The target is a type 1 periplasmic binding fold superfamily protein from Owenweeksia hongkongensis, possibly a single domain of it: MRGLFIIIVFSSLFSCSKDEDQLSEVPSLELISIGPNSVVQFEDSVVIRLAYEDGDGDLGGFPADSVNLFVVDNRNGVPFEFRIQELVPGGAEVPIKGTLSITLQNLFLTGNGSQENATFNIYAYDRAGNKSNVVKTPGVTVLE

The starting design is a 67-residue minibinder: QRLYEITFLQSREPFEGMPPIEAARAMLERLGVRRRIADKMLADLRENPEDIEMGPRRLTLRARVRI

Predicted starting complex, target first:
């Protein structure tokens, strides 16, 4: 979809907002879900579903072997790292929205107890280097 | 005890210039893997050094551990 049609639809209708500039420059993420609520270390996986919006369609399509989405484990500050696939064929500068599913495998206990509460901070960069807002998840219990 | 196949993958940059087994140790320490489990993983990786995959941008460890 070309940006020309987007401007006639809404950019003039909501003159009180910077929506067009915000959409074209900064990607946005929202948590849809994270589950299950508890996992056994090394056995169970956690699935995170995110909604994204990106006004210029450059949130995906990074080179192979590069990463642009980070799920930081707040227990140790170490990120799980992911590459968002191409979201717009041909690199068109169009607004996009959609959902992403991320699987965290091999969660483990970092301390000496029999269970821990893990929360995650999630953010991504677009190809222009803009950083999204940070999403903070509810806790997941990691069990021995 | 159960046998787990555990895979860890991280950006290579923090481990550049390290020999494979040293990089594996540094990665497990950075991840906060408990010493007992890390020691078992390293023992397996010493016996199976091909399971320390030193890619151009990523370090991948694949180890079999009884826990």
């Amino acid at each position: 979809m070309r940006g020309l049609f987007i401007i006639i639809v809404f950019s003039s209708l909501f003159s009180c907002s910077k929506d067009e500039d915000q959409l074209s420059e900064v990607p946005s993420l929202e948590l849809i879900s994270i589950g299950p609520n508890s996992v056994v270390q090394f056995e169970d996986s956690v699935v995170i579903r995110l909604a994204y919006e990106d006004g210029d369609g450059d949130l995906g399509g990074f080179p192979a072997d590069s990463v642009n989405l980070f799920v930081v484990d707040n227990r140790n500050g170490v990120p799980f790292e992911f590459r968002i696939q191409e979201l717009v064929p041909g690199g068109a500068e169009v607004p996009i929205k959609g959902t992403l599913s991320i699987t965290l495998q091999n969660l483990f206990l970092t301390g000496n107890g029999s269970q821990e509460n893990a929360t995650f901070n999630i953010y991504a960069y677009d190809r222009a280097g803009n950083k999204s807002n940070v999403v903070k998840t509810p806790g997941v219990t990691v069990l021995e | 005890q159960r046998l787990y196949e555990i895979t860890f993958l991280q950006s290579r940059e923090p481990f550049e210039g390290m020999p494979p087994i040293e990089a594996a140790r540094a990665m497990l320490e950075r991840l906060g893997v408990r010493r007992r489990i890390a020691d078992k993983m390293l023992a397996d990786l010493r016996e199976n050094p091909e399971d320390i995959e030193m890619g151009p941008r990523r370090l991948t460890l694949r180890a079999r551990v009884r826990i």

The site on the target comprises a strand from Val78 to Glu81 and loop residues Gln41 to Glu43, Asp65 to Val67, Asn76, Gln105, Asn106 and Phe108 to Asn112. All structures and effects described here come from computation, with none measured experimentally. Each round mutates the baseline, the best design so far, and is compared with it.

What does V65I do in the binder's third strand? It is predicted to be tolerated, and the baseline stays. Neither valine nor isoleucine keeps steady contact with the target, so the extra carbon has little to act on. Binder Ser11 loses a hydrogen bond to target Glu81 at no apparent cost.

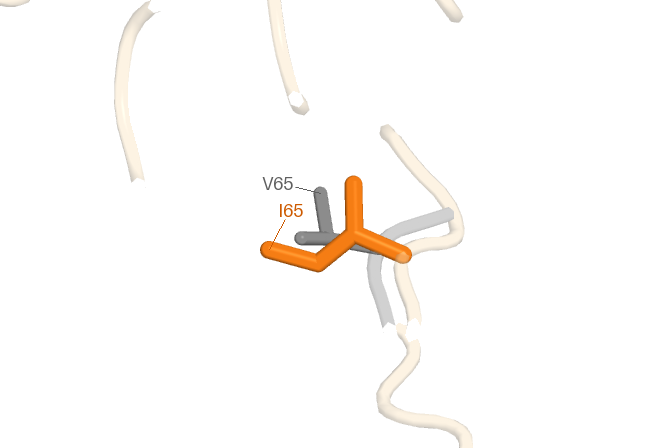
V65I, with no target residue near enough to draw; close-ups show the old side chain in gray, the new in orange and target residues in blue. The close-ups each come from a single predicted structure, whose polar contacts are dashed; the text goes by what most predictions agree on, which may be fewer bonds.

How does L31G, in the first helix, fare? It is predicted to weaken binding and is set aside. Binder Leu31 makes a backbone hydrogen bond to target Asn76, while the mutant cannot be placed reliably on the target. Glycine could make the same bond, so lost bulk or a looser helix is the likelier cause.

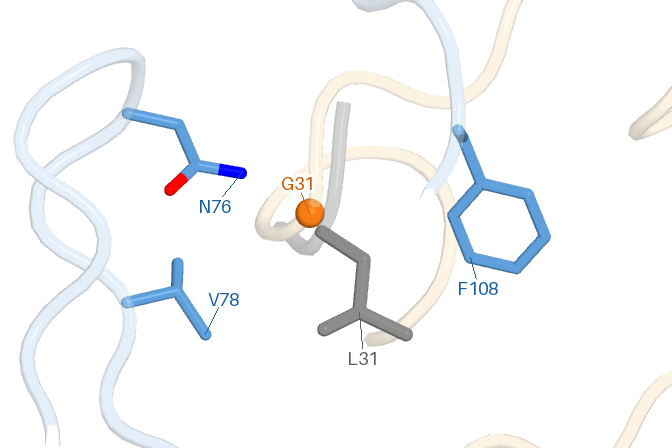
L31G with target Asn76, Val78 and Phe108.

What follows from R34G+R58Q, in a loop and the third strand? Predicted affinity falls, and the baseline stands. Binder Arg34 lies against target Leu109 and Asn112, hydrogen bonds to the backbone of Gly111 and Gly113, and forms a salt bridge with Glu144. Binder Arg58 only grazes target Asp65, Val67 and Glu81. The double mutant has no dependable binding mode, and the cost cannot be divided between the mutations.

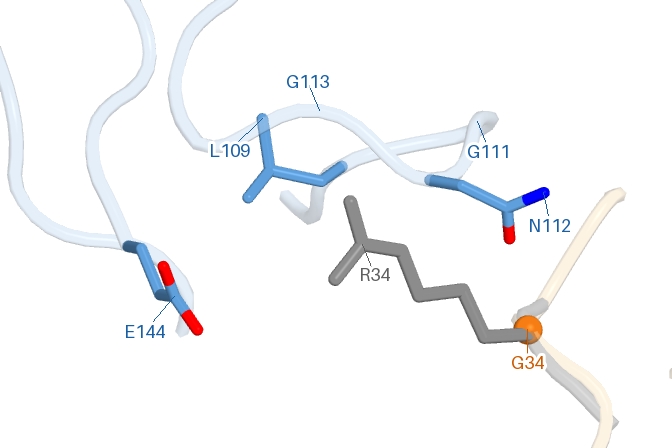
R34G with target Leu109, Gly111, Asn112, Gly113 and Glu144.

And R34L on its own? Predicted affinity is about level, so the baseline is retained. Leucine gives up arginine's polar bonds and rests on target Thr110 and Gly111. The binder shifts, and its Tyr4, Gln10 and Ser11 lose hydrogen bonds. The new packing may compensate in this altered arrangement.

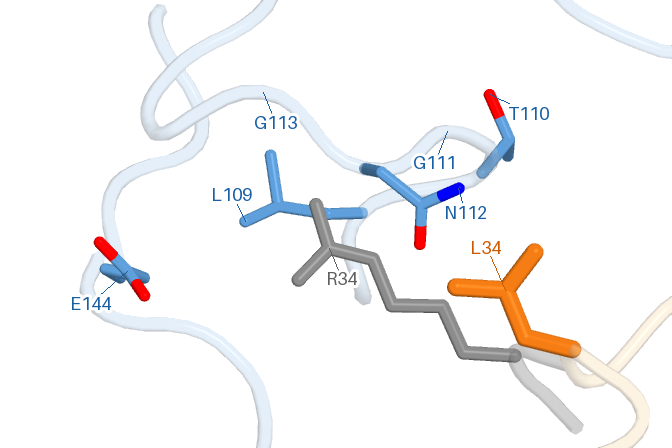
R34L with target Leu109 through Gly113 and Glu144.

What happens with F8R+L9S in the first strand? The pair is predicted to strengthen binding and enters the baseline. Binder Phe8 packs against target Phe108, whereas Arg8 lies against Phe80, whose ring can suit a flat, positive guanidinium group. Binder Leu9 has no lasting contact, and Ser9 just brushes target Glu81. Elsewhere, binder Ile6 gains contact with target Asn106 and binder Arg58 with target Glu81, while Ser11 loses its hydrogen bond. Neither mutation can be credited alone.

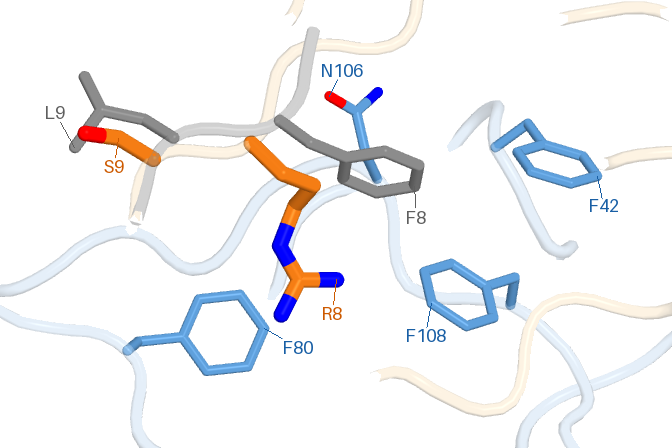
F8R+L9S with target Phe42, Phe80, Asn106 and Phe108.

What is the effect of Y4F, earlier in that strand? It is computed to be neutral and is not adopted. Phenylalanine keeps tyrosine's packing on target Phe42 and Glu43 but lacks the hydroxyl that bonds to Glu43. That bond seems to add little, perhaps because water can serve as well.

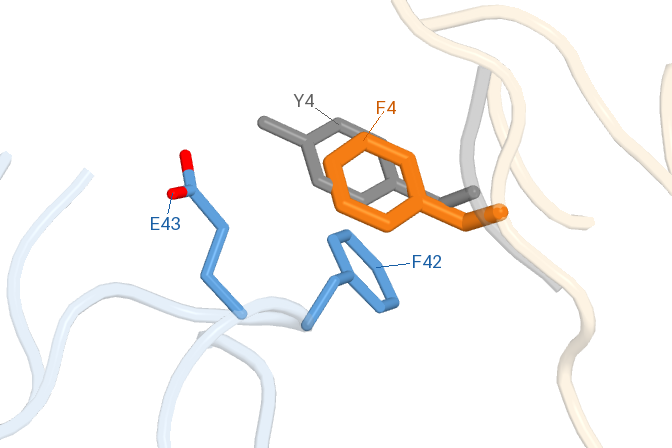
Y4F with target Phe42 and Glu43.

How does the first strand respond to Y4D+R8F? The combination is predicted to be severely damaging and is dropped. Binder Asp4 replaces the ring that covers target Phe42 and puts a negative charge near target Glu43. Binder position 8, phenylalanine again, returns from target Phe80 to Phe108. Charge repulsion and the loss of arginine may both contribute.

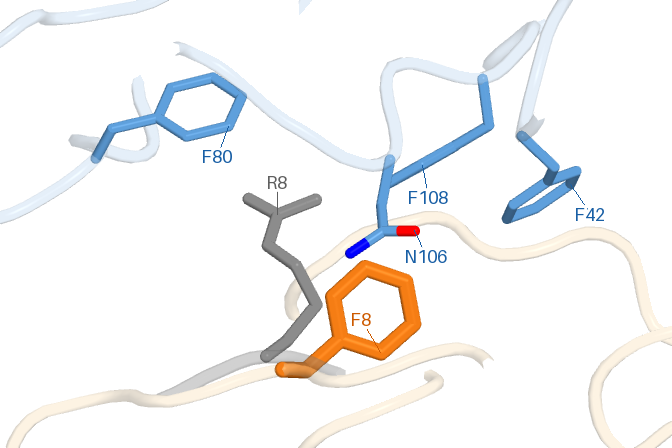
R8F with target Phe42, Phe80, Asn106 and Phe108.

What comes of V33F, in the loop after the first helix? Predicted affinity rises, and the mutation is carried forward. Both residues pack on target Phe108, but a ring offers a broader nonpolar face than valine, which probably explains the gain. It comes even though binder Thr7 and Leu31 lose backbone hydrogen bonds to target Asn106 and Asn76, and binder Arg8 leaves target Phe80.

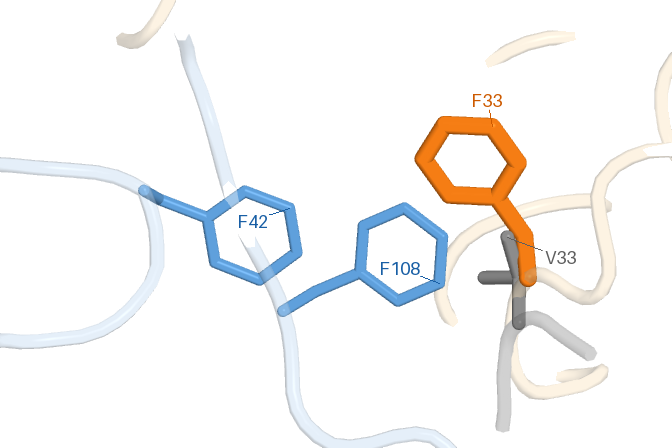
V33F with target Phe42 and Phe108.

What about R57P, in the loop before the third strand? It is predicted to impair binding greatly and is rejected. In this baseline, binder Arg57 packs on target Asp65, forms a salt bridge with it and hydrogen bonds to Ser66. Proline keeps only the packing. The missing polar bonds are a likely cause, and proline may also strain the loop.

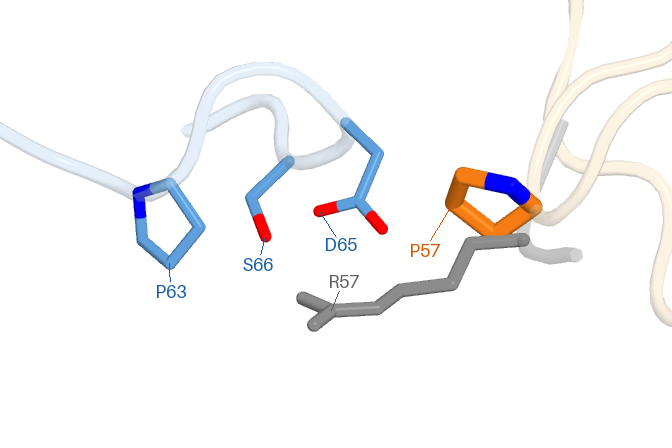
R57P with target Pro63, Asp65 and Ser66.

Where does S11A, in the first strand, lead? It is computed to be unfavorable, so serine stays. Either residue makes only glancing contact with target Glu81, and the contacts do not explain the difference.

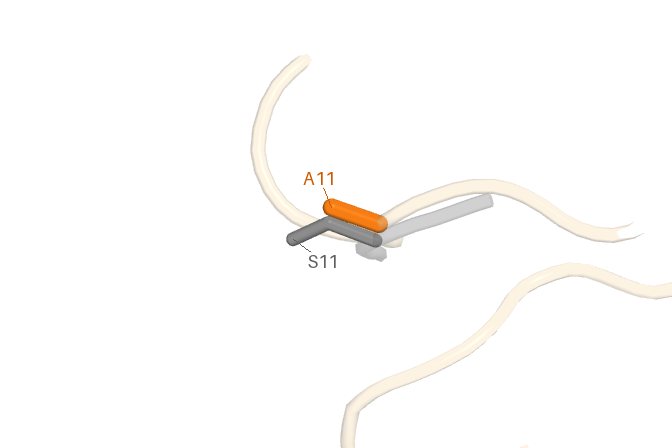
S11A, with no target residue near enough to draw.

How does the design take R8L? Predicted affinity falls sharply, and arginine is kept. Binder Arg8 now hydrogen bonds to the backbone of target Gln105 and Asn106. Leucine has no side-chain donors and scarcely reaches Asn106. Binder Leu31 regains its bond to target Asn76 and binder Phe33 picks up target Phe42, but these apparently cannot replace a long side chain that reaches backbone carbonyls.

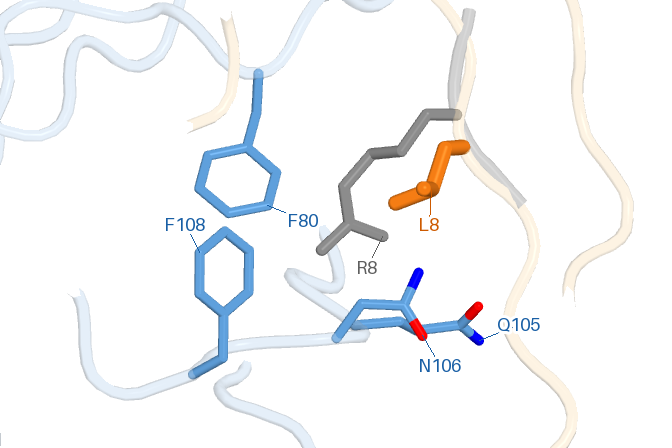
R8L with target Phe80, Gln105, Asn106 and Phe108.

What does R34I do to this baseline? It is predicted to weaken binding greatly and is discarded. Binder Arg34 hydrogen bonds to the backbone of target Gly111 and Gly113, while isoleucine only skims Leu109 and Thr110. Leucine was tolerated earlier, but in another baseline and with closer packing. Isoleucine seems to give up the bonds without that compensation.

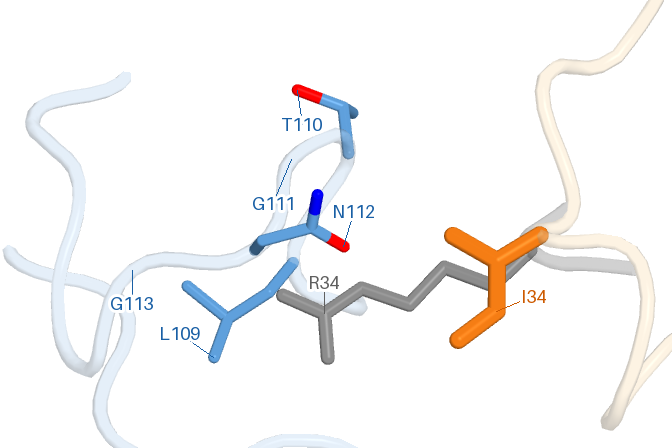
R34I with target Leu109 through Gly113.

What results from Q10T in the first strand? It is predicted to be tolerated, leaving the baseline unchanged. Binder Gln10 hydrogen bonds to the backbone of target Pro79, whereas the shorter threonine only brushes Glu81. The bond therefore looks dispensable.

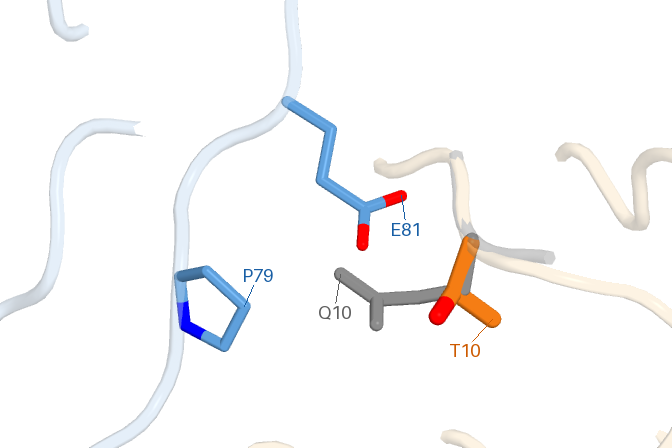
Q10T with target Pro79 and Glu81.

How does I37Y, in the second helix, turn out? It is predicted to improve binding and joins the baseline. Tyrosine packs on target Phe42 as isoleucine does, and binder Arg34 gains a hydrogen bond to target Asn112. A broad ring plausibly fits the target's ring better, and the new bond may help too.

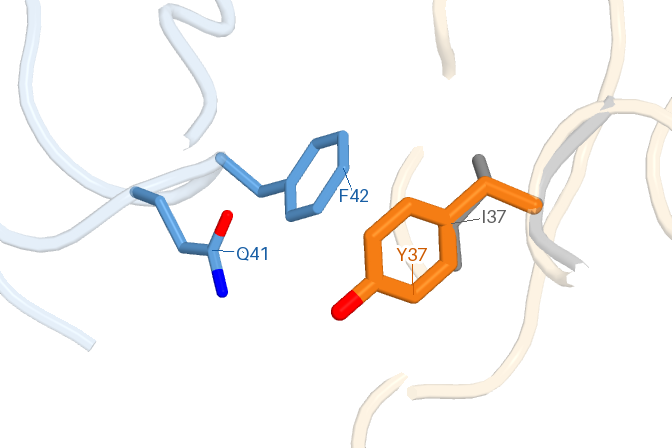
I37Y with target Gln41 and Phe42.

What is the outcome of R46D+R57D, in the second helix and a loop? The pair is computed to be unfavorable and is not kept. Binder position 46 has no steady target contact with either residue. Binder Asp57 still packs on target Asp65, but replaces the salt bridge with like charges side by side and loses the bond to target Ser66. This is the likelier cause, in keeping with R57P, although R46D is not tested separately.

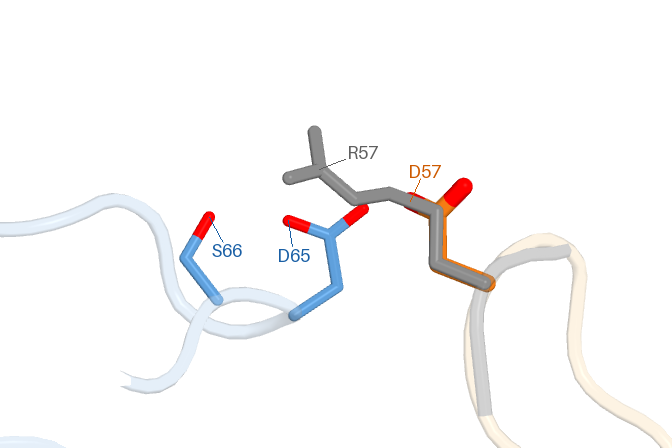
R57D with target Asp65 and Ser66.

How does Y4R compare with the baseline? Predicted affinity falls, and tyrosine remains. Arginine still packs on target Phe42 and Glu43, and trades the hydrogen bond to Glu43 for one to the Phe42 backbone. No salt bridge appears despite the opposite charges. Since phenylalanine is tolerated here, an aromatic ring seems to matter more than polar bonding.

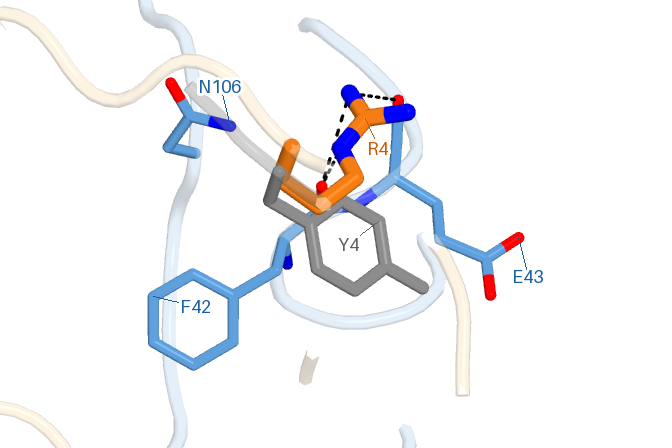
Y4R with target Phe42, Glu43 and Asn106.

What does I6N bring to the first strand? It is predicted to be highly damaging and is left behind. Binder Ile6 packs on target Phe42 and Asn106. Asparagine stays against Asn106 and bonds to its backbone, but loses Phe42. Binder Arg8 also swaps its backbone bonds for packing on target Phe80, binder Arg34 moves its bond from target Asn112 to Gly113, and binder Val65 meets target Phe42. A polar amide probably suits this nonpolar spot poorly and unsettles its neighbors.

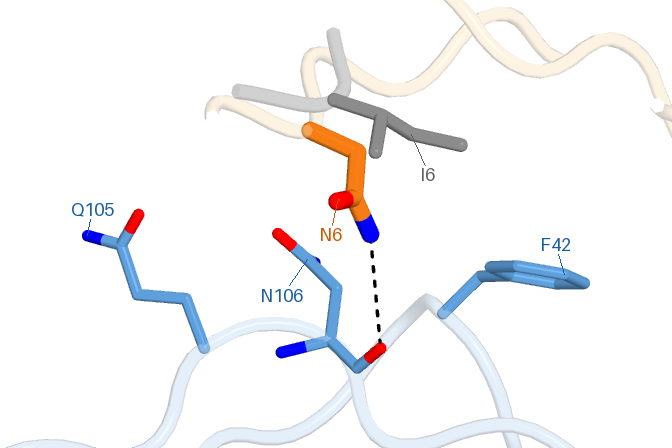
I6N with target Phe42, Gln105 and Asn106.

And Y37M, in the second helix? Predicted affinity falls steeply, so Tyr37 is retained. Methionine still packs on target Phe42, but binder Arg34 loses its bond to target Asn112. With isoleucine and methionine both behind tyrosine, nonpolar character alone seems less useful here than a rigid ring.

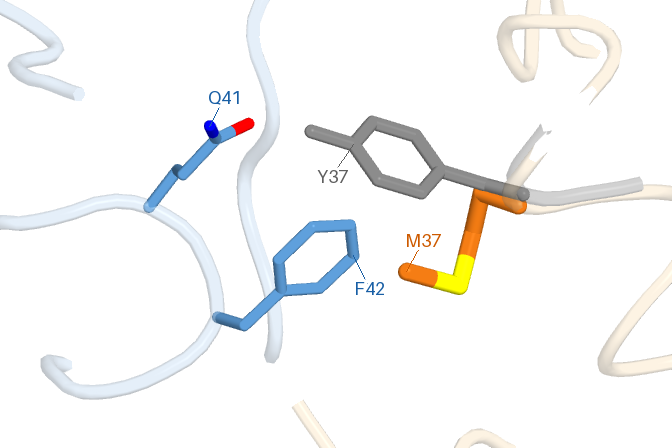
Y37M with target Gln41 and Phe42.

What does R58A do in the third strand? It is predicted to impair binding severely and is not adopted. Binder Arg58 by now packs on target Val67 and forms a salt bridge with Glu81. Alanine has neither the reach nor the charge, and no reliable complex is found for the mutant. These contacts may help fix the binder's position.

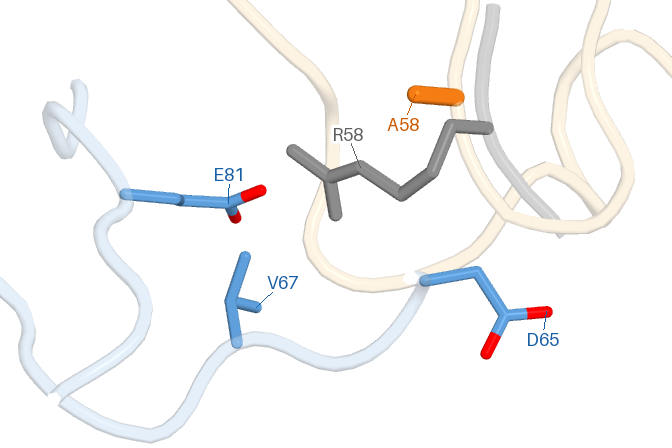
R58A, overlaid on the baseline's pose, with target Asp65, Val67 and Glu81.

The best design overall carries F8R+L9S+V33F+I37Y. It is predicted to bind far better than the start, with a confidently modelled interface: QRLYEITRSQSREPFEGMPPIEAARAMLERLGFRRRYADKMLADLRENPEDIEMGPRRLTLRARVRI

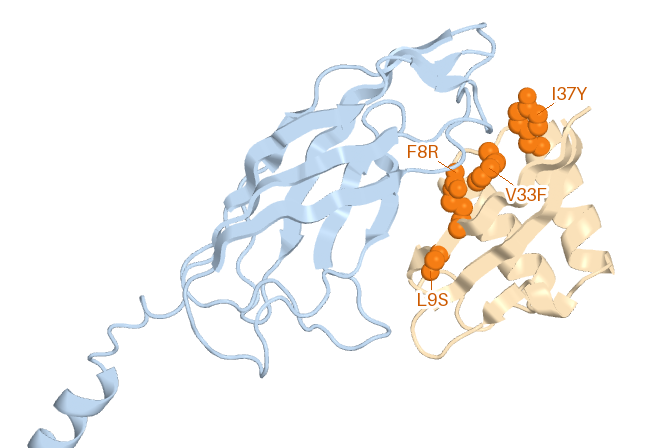
The final complex, with the target in pale blue, the binder in pale orange and the side chains that differ from the start as orange spheres.

The predictions favor a binder that covers the target's Phe42 and Phe108 with nonpolar side chains. Around Phe42, that means an aromatic ring at binder position 4, isoleucine at 6 and tyrosine at 37, joined by the untested binder Ile67. Against Phe108, phenylalanine at binder position 33 is preferred to valine.

They also favor arginines for the polar parts of the site. Binder Arg8 reaches the backbone of target Gln105 and Asn106, and binder Arg34 reaches the target loop around Asn112. Binder Arg57 pairs with target Asp65, and binder Arg58 with target Glu81. Binder Arg2 forms a salt bridge with target Glu43 but is never varied.

The tyrosine hydroxyl at binder position 4 and the exact residues at 10 and 65 appear to matter little. The predictions argue against acidic side chains facing target Glu43 or Asp65, asparagine at binder position 6, arginine at 4, methionine at 37, glycine at 31 and alanine at 11. They also argue against short or nonpolar replacements for the arginines at 8, 34, 57 and 58, with leucine at 34 in the starting design as the tolerated exception.